# Substitutions in a minibinder against a bacterial clan AA aspartic protease

The target is a bacterial clan AA aspartic protease, possibly a single domain of the full protein.

Target sequence: MELQGRMDENGQMWLTVTVRGMRGETTIEAMVDSGFTWALALPISIAVPLGLELVDFRPAELADGTIRHFFAFAVTVVIGDREFPTVCLVTEAGTPLLGTLFMQSLGATLTARFAENAVTLSVPDA

The site combines hydrophobic side chains from several strands and a short helix with a few charged residues. The binder was a helical protein of 70 residues.

Starting design: RKELIKLLKELANTPIGSPRWKEILKQIVRELYKMSDKDMIKILTALHRALGDGKPNSKDKIYDIVKMVQ

The predicted pose of the binder on its target:
Amino acid sequence: MELQGRMDENGQMWLTVTVRGMRGETTIEAMVDSGFTWALALPISIAVPLGLELVDFRPAELADGTIRHFFAFAVTVVIGDREFPTVCLVTEAGTPLLGTLFMQSLGATLTARFAENAVTLSVPDA
Amino acid sequence: RKELIKLLKELANTPIGSPRWKEILKQIVRELYKMSDKDMIKILTALHRALGDGKPNSKDKIYDIVKMVQ
């Protein structure tokens, strides 16, 4: 499977995913963040309507090196034709993030062509 | 609401991060799903702010949340 992402004017990479819970689903654009070692981060306002199950409360390191604790919820991520059960960390606000665990779990190859402002995601067939 | 307030008070008096504390927190989230999405977002945001540093000083902040629910 191969998907096209988006590169913004600052060189950040974005992928479109659907996030599914027990009460509904929503399609969002999430920023690829190679410094985020979890699968998914969602702001509270996006997470609550989905009806997610709390599974943990856990520490994570922020970009500035500080440690903060986050609610962790069970969720299903849908990207292309793949469904990926995982855990999301819930943030007070901000941009949805896709982390390195997401990429590793899919066996993904992310290709950024910065001169062309192009992003592709290649995922091996299941 | 009465069950949510009871759980919040119990949370405030349980050692943070303990297995019992995490169980209480799961029950709190289940009670929040009985409220409107708007009210749940408000209360969960307040909990996120109160608990995020993982330190014992969160007790007063949890009691502020109890007042918010009342």

Initially, the binder's second helix lay against target L54, F57, F71 and F73, while its third ran from target V48 and I44 past F71 to R68 and H69. All structures and binding outcomes here were computed, not measured. Each variant was made from the best design so far, called the reference, and compared with it.

## K26I/M40W

K26I/M40W came out far behind in the prediction. In the second helix, binder K26 had rested against target L54 and V55, whereas isoleucine reached only L54. In the third, binder W40 kept methionine's contact with target V48 and added F73. A shorter, branched residue at 26 or excess bulk at 40 could be responsible, but the two were not separated.

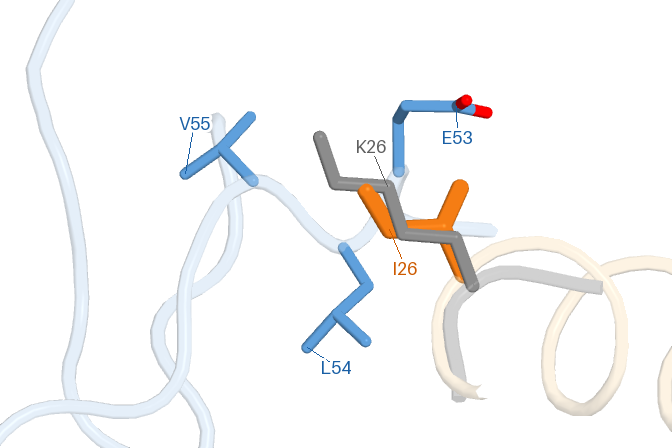
Binder K26I beside target E53, L54 and V55, with the old side chain gray, the new one orange and target residues blue. Dashes in these pictures mark polar contacts in a single prediction; the text follows the consensus of the predictions, so the two can differ.

## L51M

L51M left the ranking essentially unchanged, so the starting design remained the reference. This third-helix leucine had touched target F57 and F71, and methionine retained only F71. Binder L25 also lost F57, suggesting some tolerance in how that ring was covered.

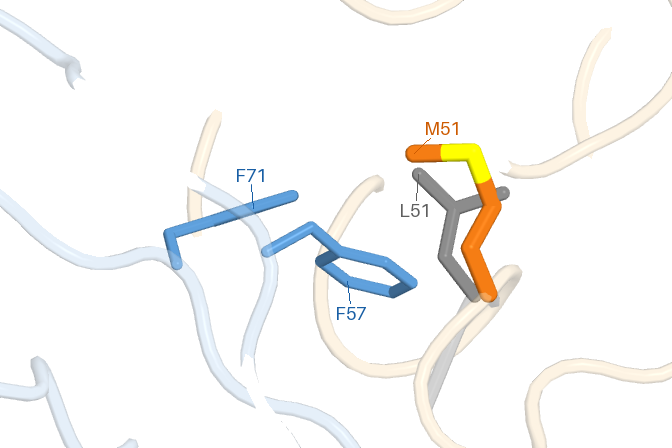
Binder L51M with target F57 and F71.

## K22N/V29W/M40L

K22N/V29W/M40L ranked far lower. Asparagine removed the salt bridge from binder K22 to target D56. Binder W29 still met target L54 and F73, and binder L40 still met target V48, but binder L25 and K26 came away from target L54. The large indole may have wedged the second helix off the surface, although it was never tested alone.

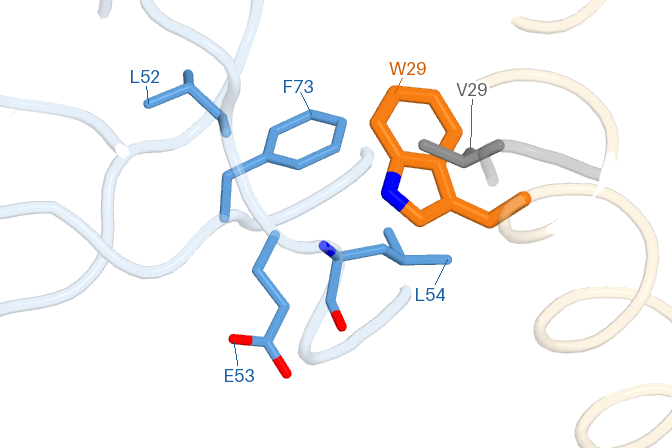
Binder V29W near target L52, E53, L54 and F73.

## D53Y

By the model, D53Y was about as likely to bind as the reference, and it was not kept. The binder's loop aspartate had only grazed target H69. Tyrosine lay against target R68 and hydrogen-bonded to it, a reasonable pairing that brought no predicted advantage.

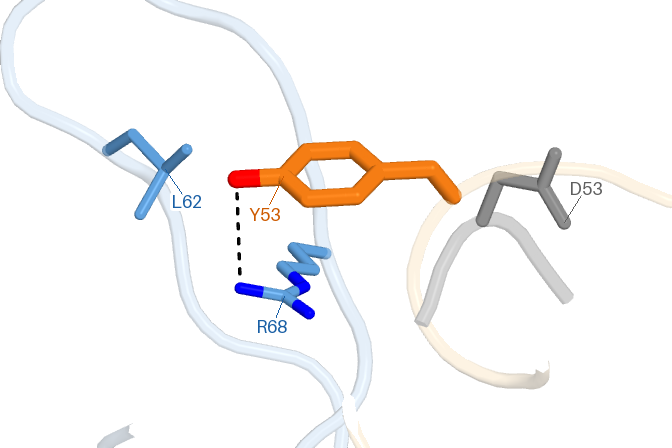
Binder D53Y beside target L62 and R68.

## K22V/L47M/R49K

K22V/L47M/R49K finished about level with the reference and was set aside. Binder V22 gave up the salt bridge to target D56, and binder K49 touched target E92 without arginine's salt bridge. Binder M47 covered target F71 as leucine had. Neither ion pair seemed essential, perhaps because water competes well for exposed charges.

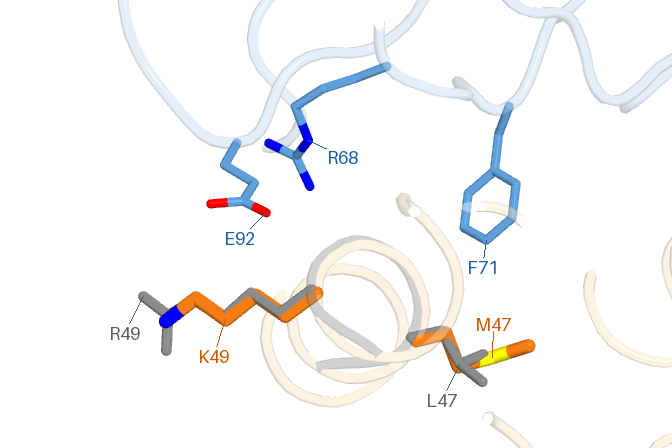
Binder R49K and L47M with target R68, F71 and E92.

## G52A

G52A made no appreciable difference to the ranking, and glycine stayed. This third-helix position kept its backbone hydrogen bond to the backbone of target H69, an interaction that needs no particular side chain. Binder H48 lost its packing and hydrogen bonds with target R68, apparently at little cost.

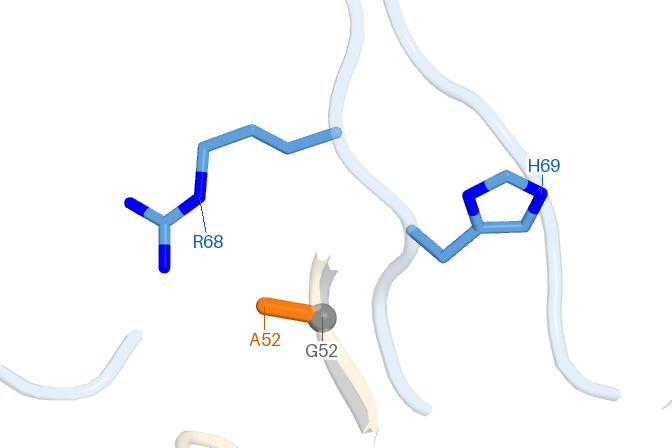
Binder G52A next to target R68 and H69.

## L47Y

L47Y alone made the design far less likely to bind, by the model. Tyrosine still touched target F71 from the third helix, but binder L51 lost that ring and binder H48 stopped packing against target R68. The likely inference is that a rigid aromatic ring with a hydroxyl fitted poorly where leucine and methionine had both been accommodated.

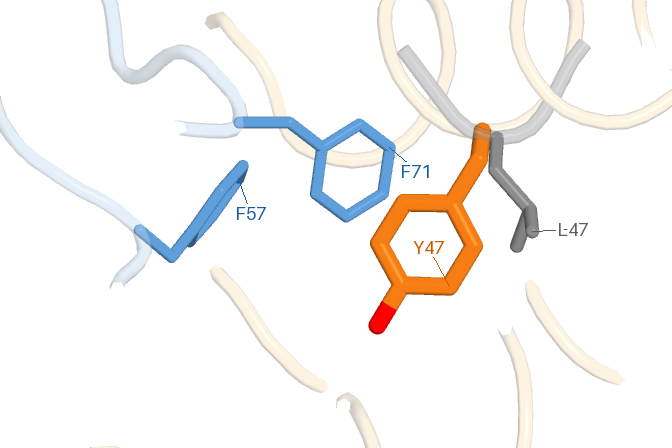
Binder L47Y with target F57 and F71.

## L47I/L51Q

L47I/L51Q ranked alongside the reference without replacing it. Binder I47 maintained the contact with target F71, consistent with an aliphatic preference there. The polar binder Q51 lost target F71 and only brushed F57. Position 51 therefore looked forgiving, and its separation from target F71 probably did not explain the L47Y result by itself.

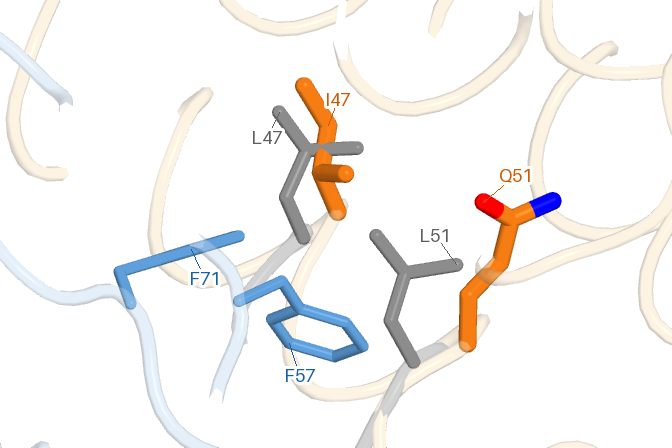
Binder L51Q and L47I beside target F57 and F71.

## W21F/M40F

W21F/M40F came out ahead in the prediction and became the reference. Binder F21, in the second helix, kept tryptophan's contact with target F57, and binder F40 kept methionine's with target V48. Nearby, binder L44 gained target I44 and F73, while binder L25 lost target L54. The third helix may have settled more snugly on the hydrophobic surface, though neither substitution can be credited individually.

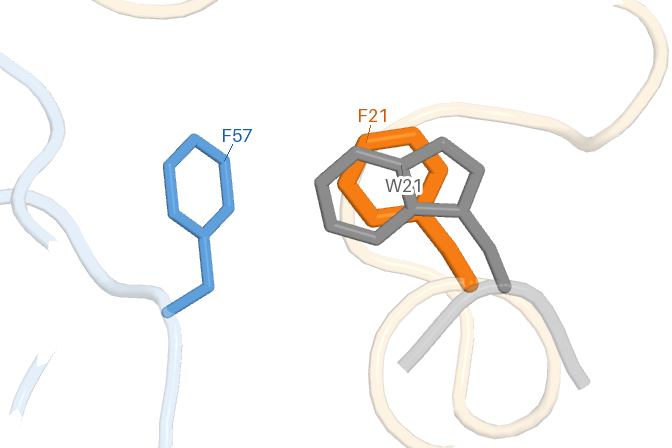
Binder W21F against target F57.

## K26L/L47K

K26L/L47K fell far behind the new reference in the prediction. The variant could not be placed reliably on the target, so its contacts are unknown. Previously, binder K26 had lain against target L54 and V55, and binder L47 against target F71. Burying a lysine's charge beside that ring would plausibly be costly, but the substitution at 26 may also have contributed.

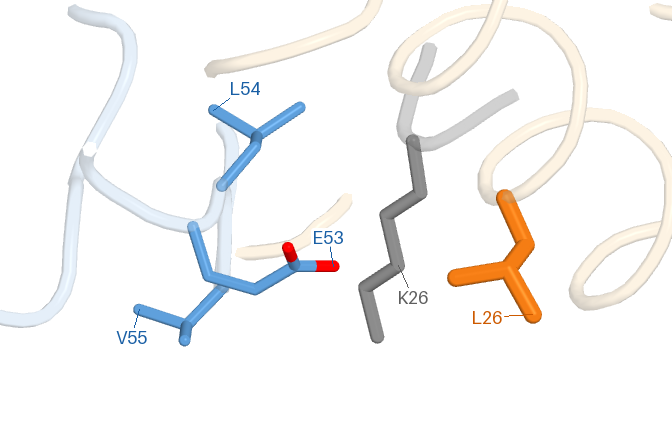
Binder K26L near target E53, L54 and V55, with the variant superimposed on the reference's pose.

## F21Y/D37M/L51Y

With F21Y/D37M/L51Y, the design ranked far lower. Early in the third helix, binder M37 touched target V48 and P49 but lacked aspartate's salt bridge to target R23. Both new tyrosines met target F57, although binder Y51 missed target F71. The lost charge, added hydroxyls or greater bulk at 51 could each have mattered.

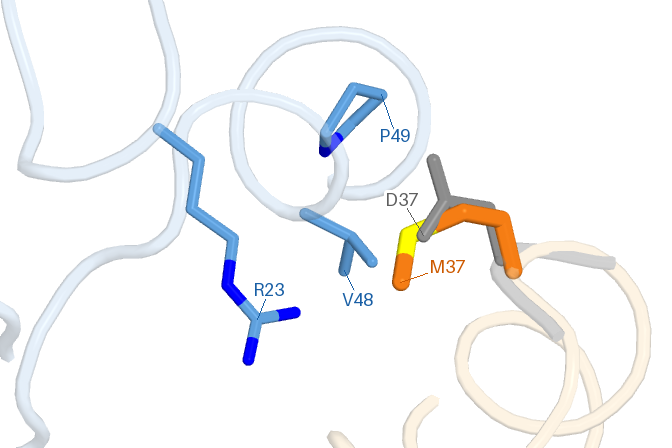
Binder D37M with target R23, V48 and P49.

## K6R/I16F/S58Y

K6R/I16F/S58Y ranked higher, and all three substitutions were carried forward. In a binder loop, I16 had touched target F57, and phenylalanine extended that contact to target H69. Binder positions 6 and 58, in the first and fourth helices, had no persistent target contact before or after. Broader aromatic packing is the most visible explanation, but effects on the binder's own fold cannot be excluded.

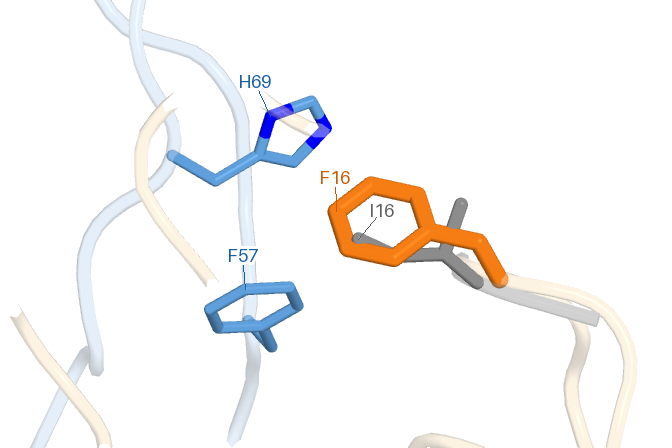
Binder I16F beside target F57 and H69.

## Y33F/T45I/G52E

The model rated Y33F/T45I/G52E less likely to bind. In the second helix, binder F33 still touched target G51 and L52, but lost tyrosine's hydrogen bond to the L52 backbone and its contact with target R23. Binder I45 added target I44 and binder E52 added target R68, while binder H48 lost its I44 contact and R68 hydrogen bonds. The missing hydroxyl or crowding around binder H48 may have outweighed the new packing.

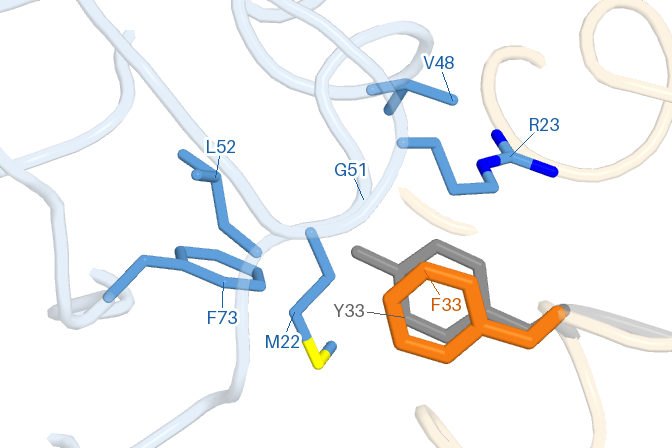
Binder Y33F among target M22, R23, V48, G51, L52 and F73.

## F16W/F40V

F16W/F40V came out behind in the prediction. Binder W16 retained target F57 and H69, and binder V40 retained target V48. However, binder V29 and L44 both lost target F73, while binder R30 formed a salt bridge with target E53. Valine may have been too small to support the surrounding packing, though the tryptophan could share responsibility.

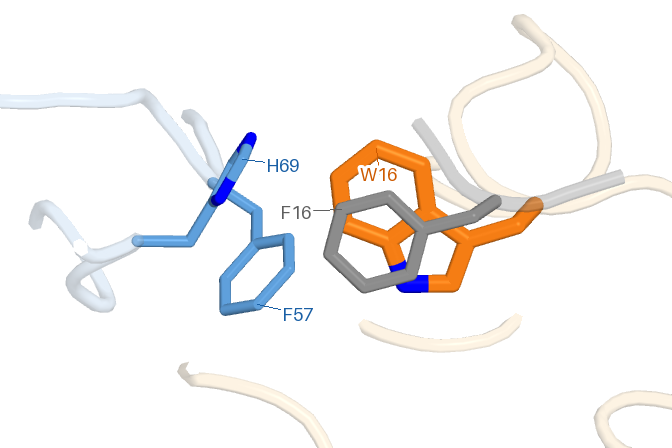
Binder F16W with target F57 and H69.

## R1N

R1N ranked higher and became the reference. Neither arginine nor asparagine made a lasting target contact from the binder's N-terminus. The substitution removed a positive charge, but the contacts do not explain the gain.

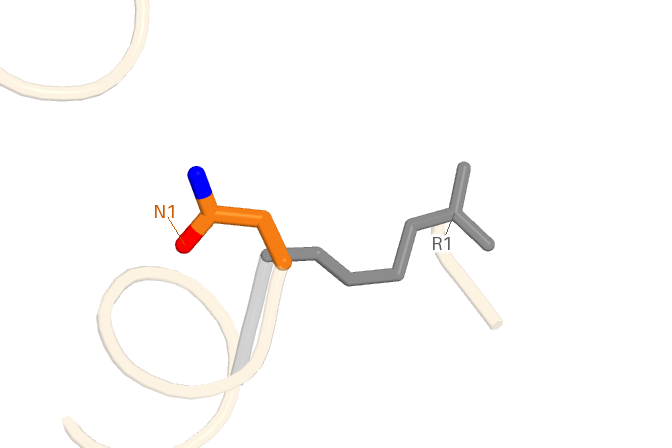
Binder R1N, with no target residue near enough to be drawn.

## F21M/G52A/I65V

F21M/G52A/I65V roughly tied with the reference and was not adopted. Binder M21 stayed on target F57, suggesting that a flexible hydrophobic side chain could stand in for the ring. Binder A52 preserved backbone hydrogen bonding to target H69, and binder position 65, in the fourth helix, remained without a stable target contact.

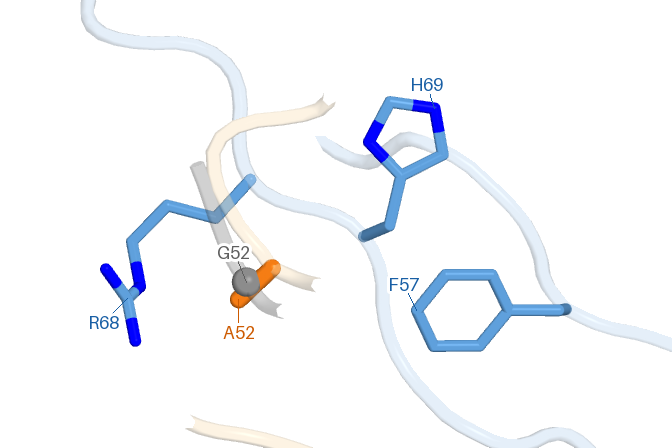
Binder G52A near target F57, R68 and H69.

## F16L/V29I

The prediction for F16L/V29I was about unchanged, and the reference stood. Binder I29 met target L54 and F73 just as valine had. Binder L16 kept target F57 but lost H69, which cautions against attributing the earlier K6R/I16F/S58Y gain to that histidine contact alone.

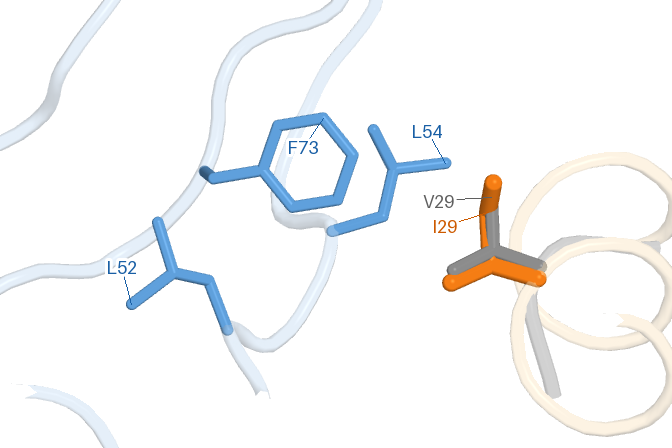
Binder V29I beside target L52, L54 and F73.

## The final design and what this target wants

The best design carried R1N/K6R/I16F/W21F/M40F/S58Y. It ranked far higher than the starting design, and its interface was predicted with confidence.

Final sequence: NKELIRLLKELANTPFGSPRFKEILKQIVRELYKMSDKDFIKILTALHRALGDGKPNYKDKIYDIVKMVQ

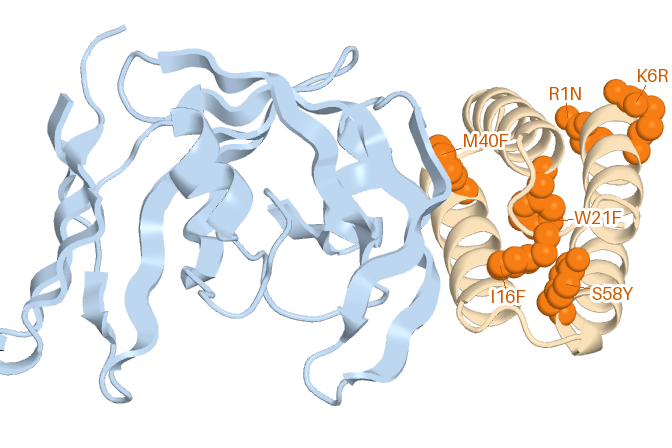
The final complex, with the target pale blue, the binder pale orange and side chains that differ from the start as orange spheres.

The predictions favor well-fitted hydrophobic coverage of the target's phenylalanines. Binder F16, F21, L25 and L51 surrounded target F57, binder L25, L44, L47 and H48 covered target F71, and binder V29 and L44 met target F73. Binder F40 and I41 extended that surface onto target V48. Position 47 showed the clearest preference, for an aliphatic side chain such as leucine, isoleucine or methionine. Combined substitutions point less firmly to valine or isoleucine at 29 and phenylalanine at 40, with more freedom among hydrophobic residues at 16 and 21.

Around this core, the favored designs kept hydrogen bonds from binder Y33 and G52 to the target backbone at L52 and H69, respectively, with alanine also tolerated at binder position 52. Salt bridges to target D56 and E92 appeared dispensable. Away from the interface, the predictions preferred asparagine to arginine at binder position 1.

The firmest thing to avoid in the binder is tyrosine at 47. Lysine there, tryptophan at 29, aliphatic replacements for K26, and removal of the Y33 hydroxyl or D37 charge also deserve caution, although each ranked lower only in combination with other substitutions.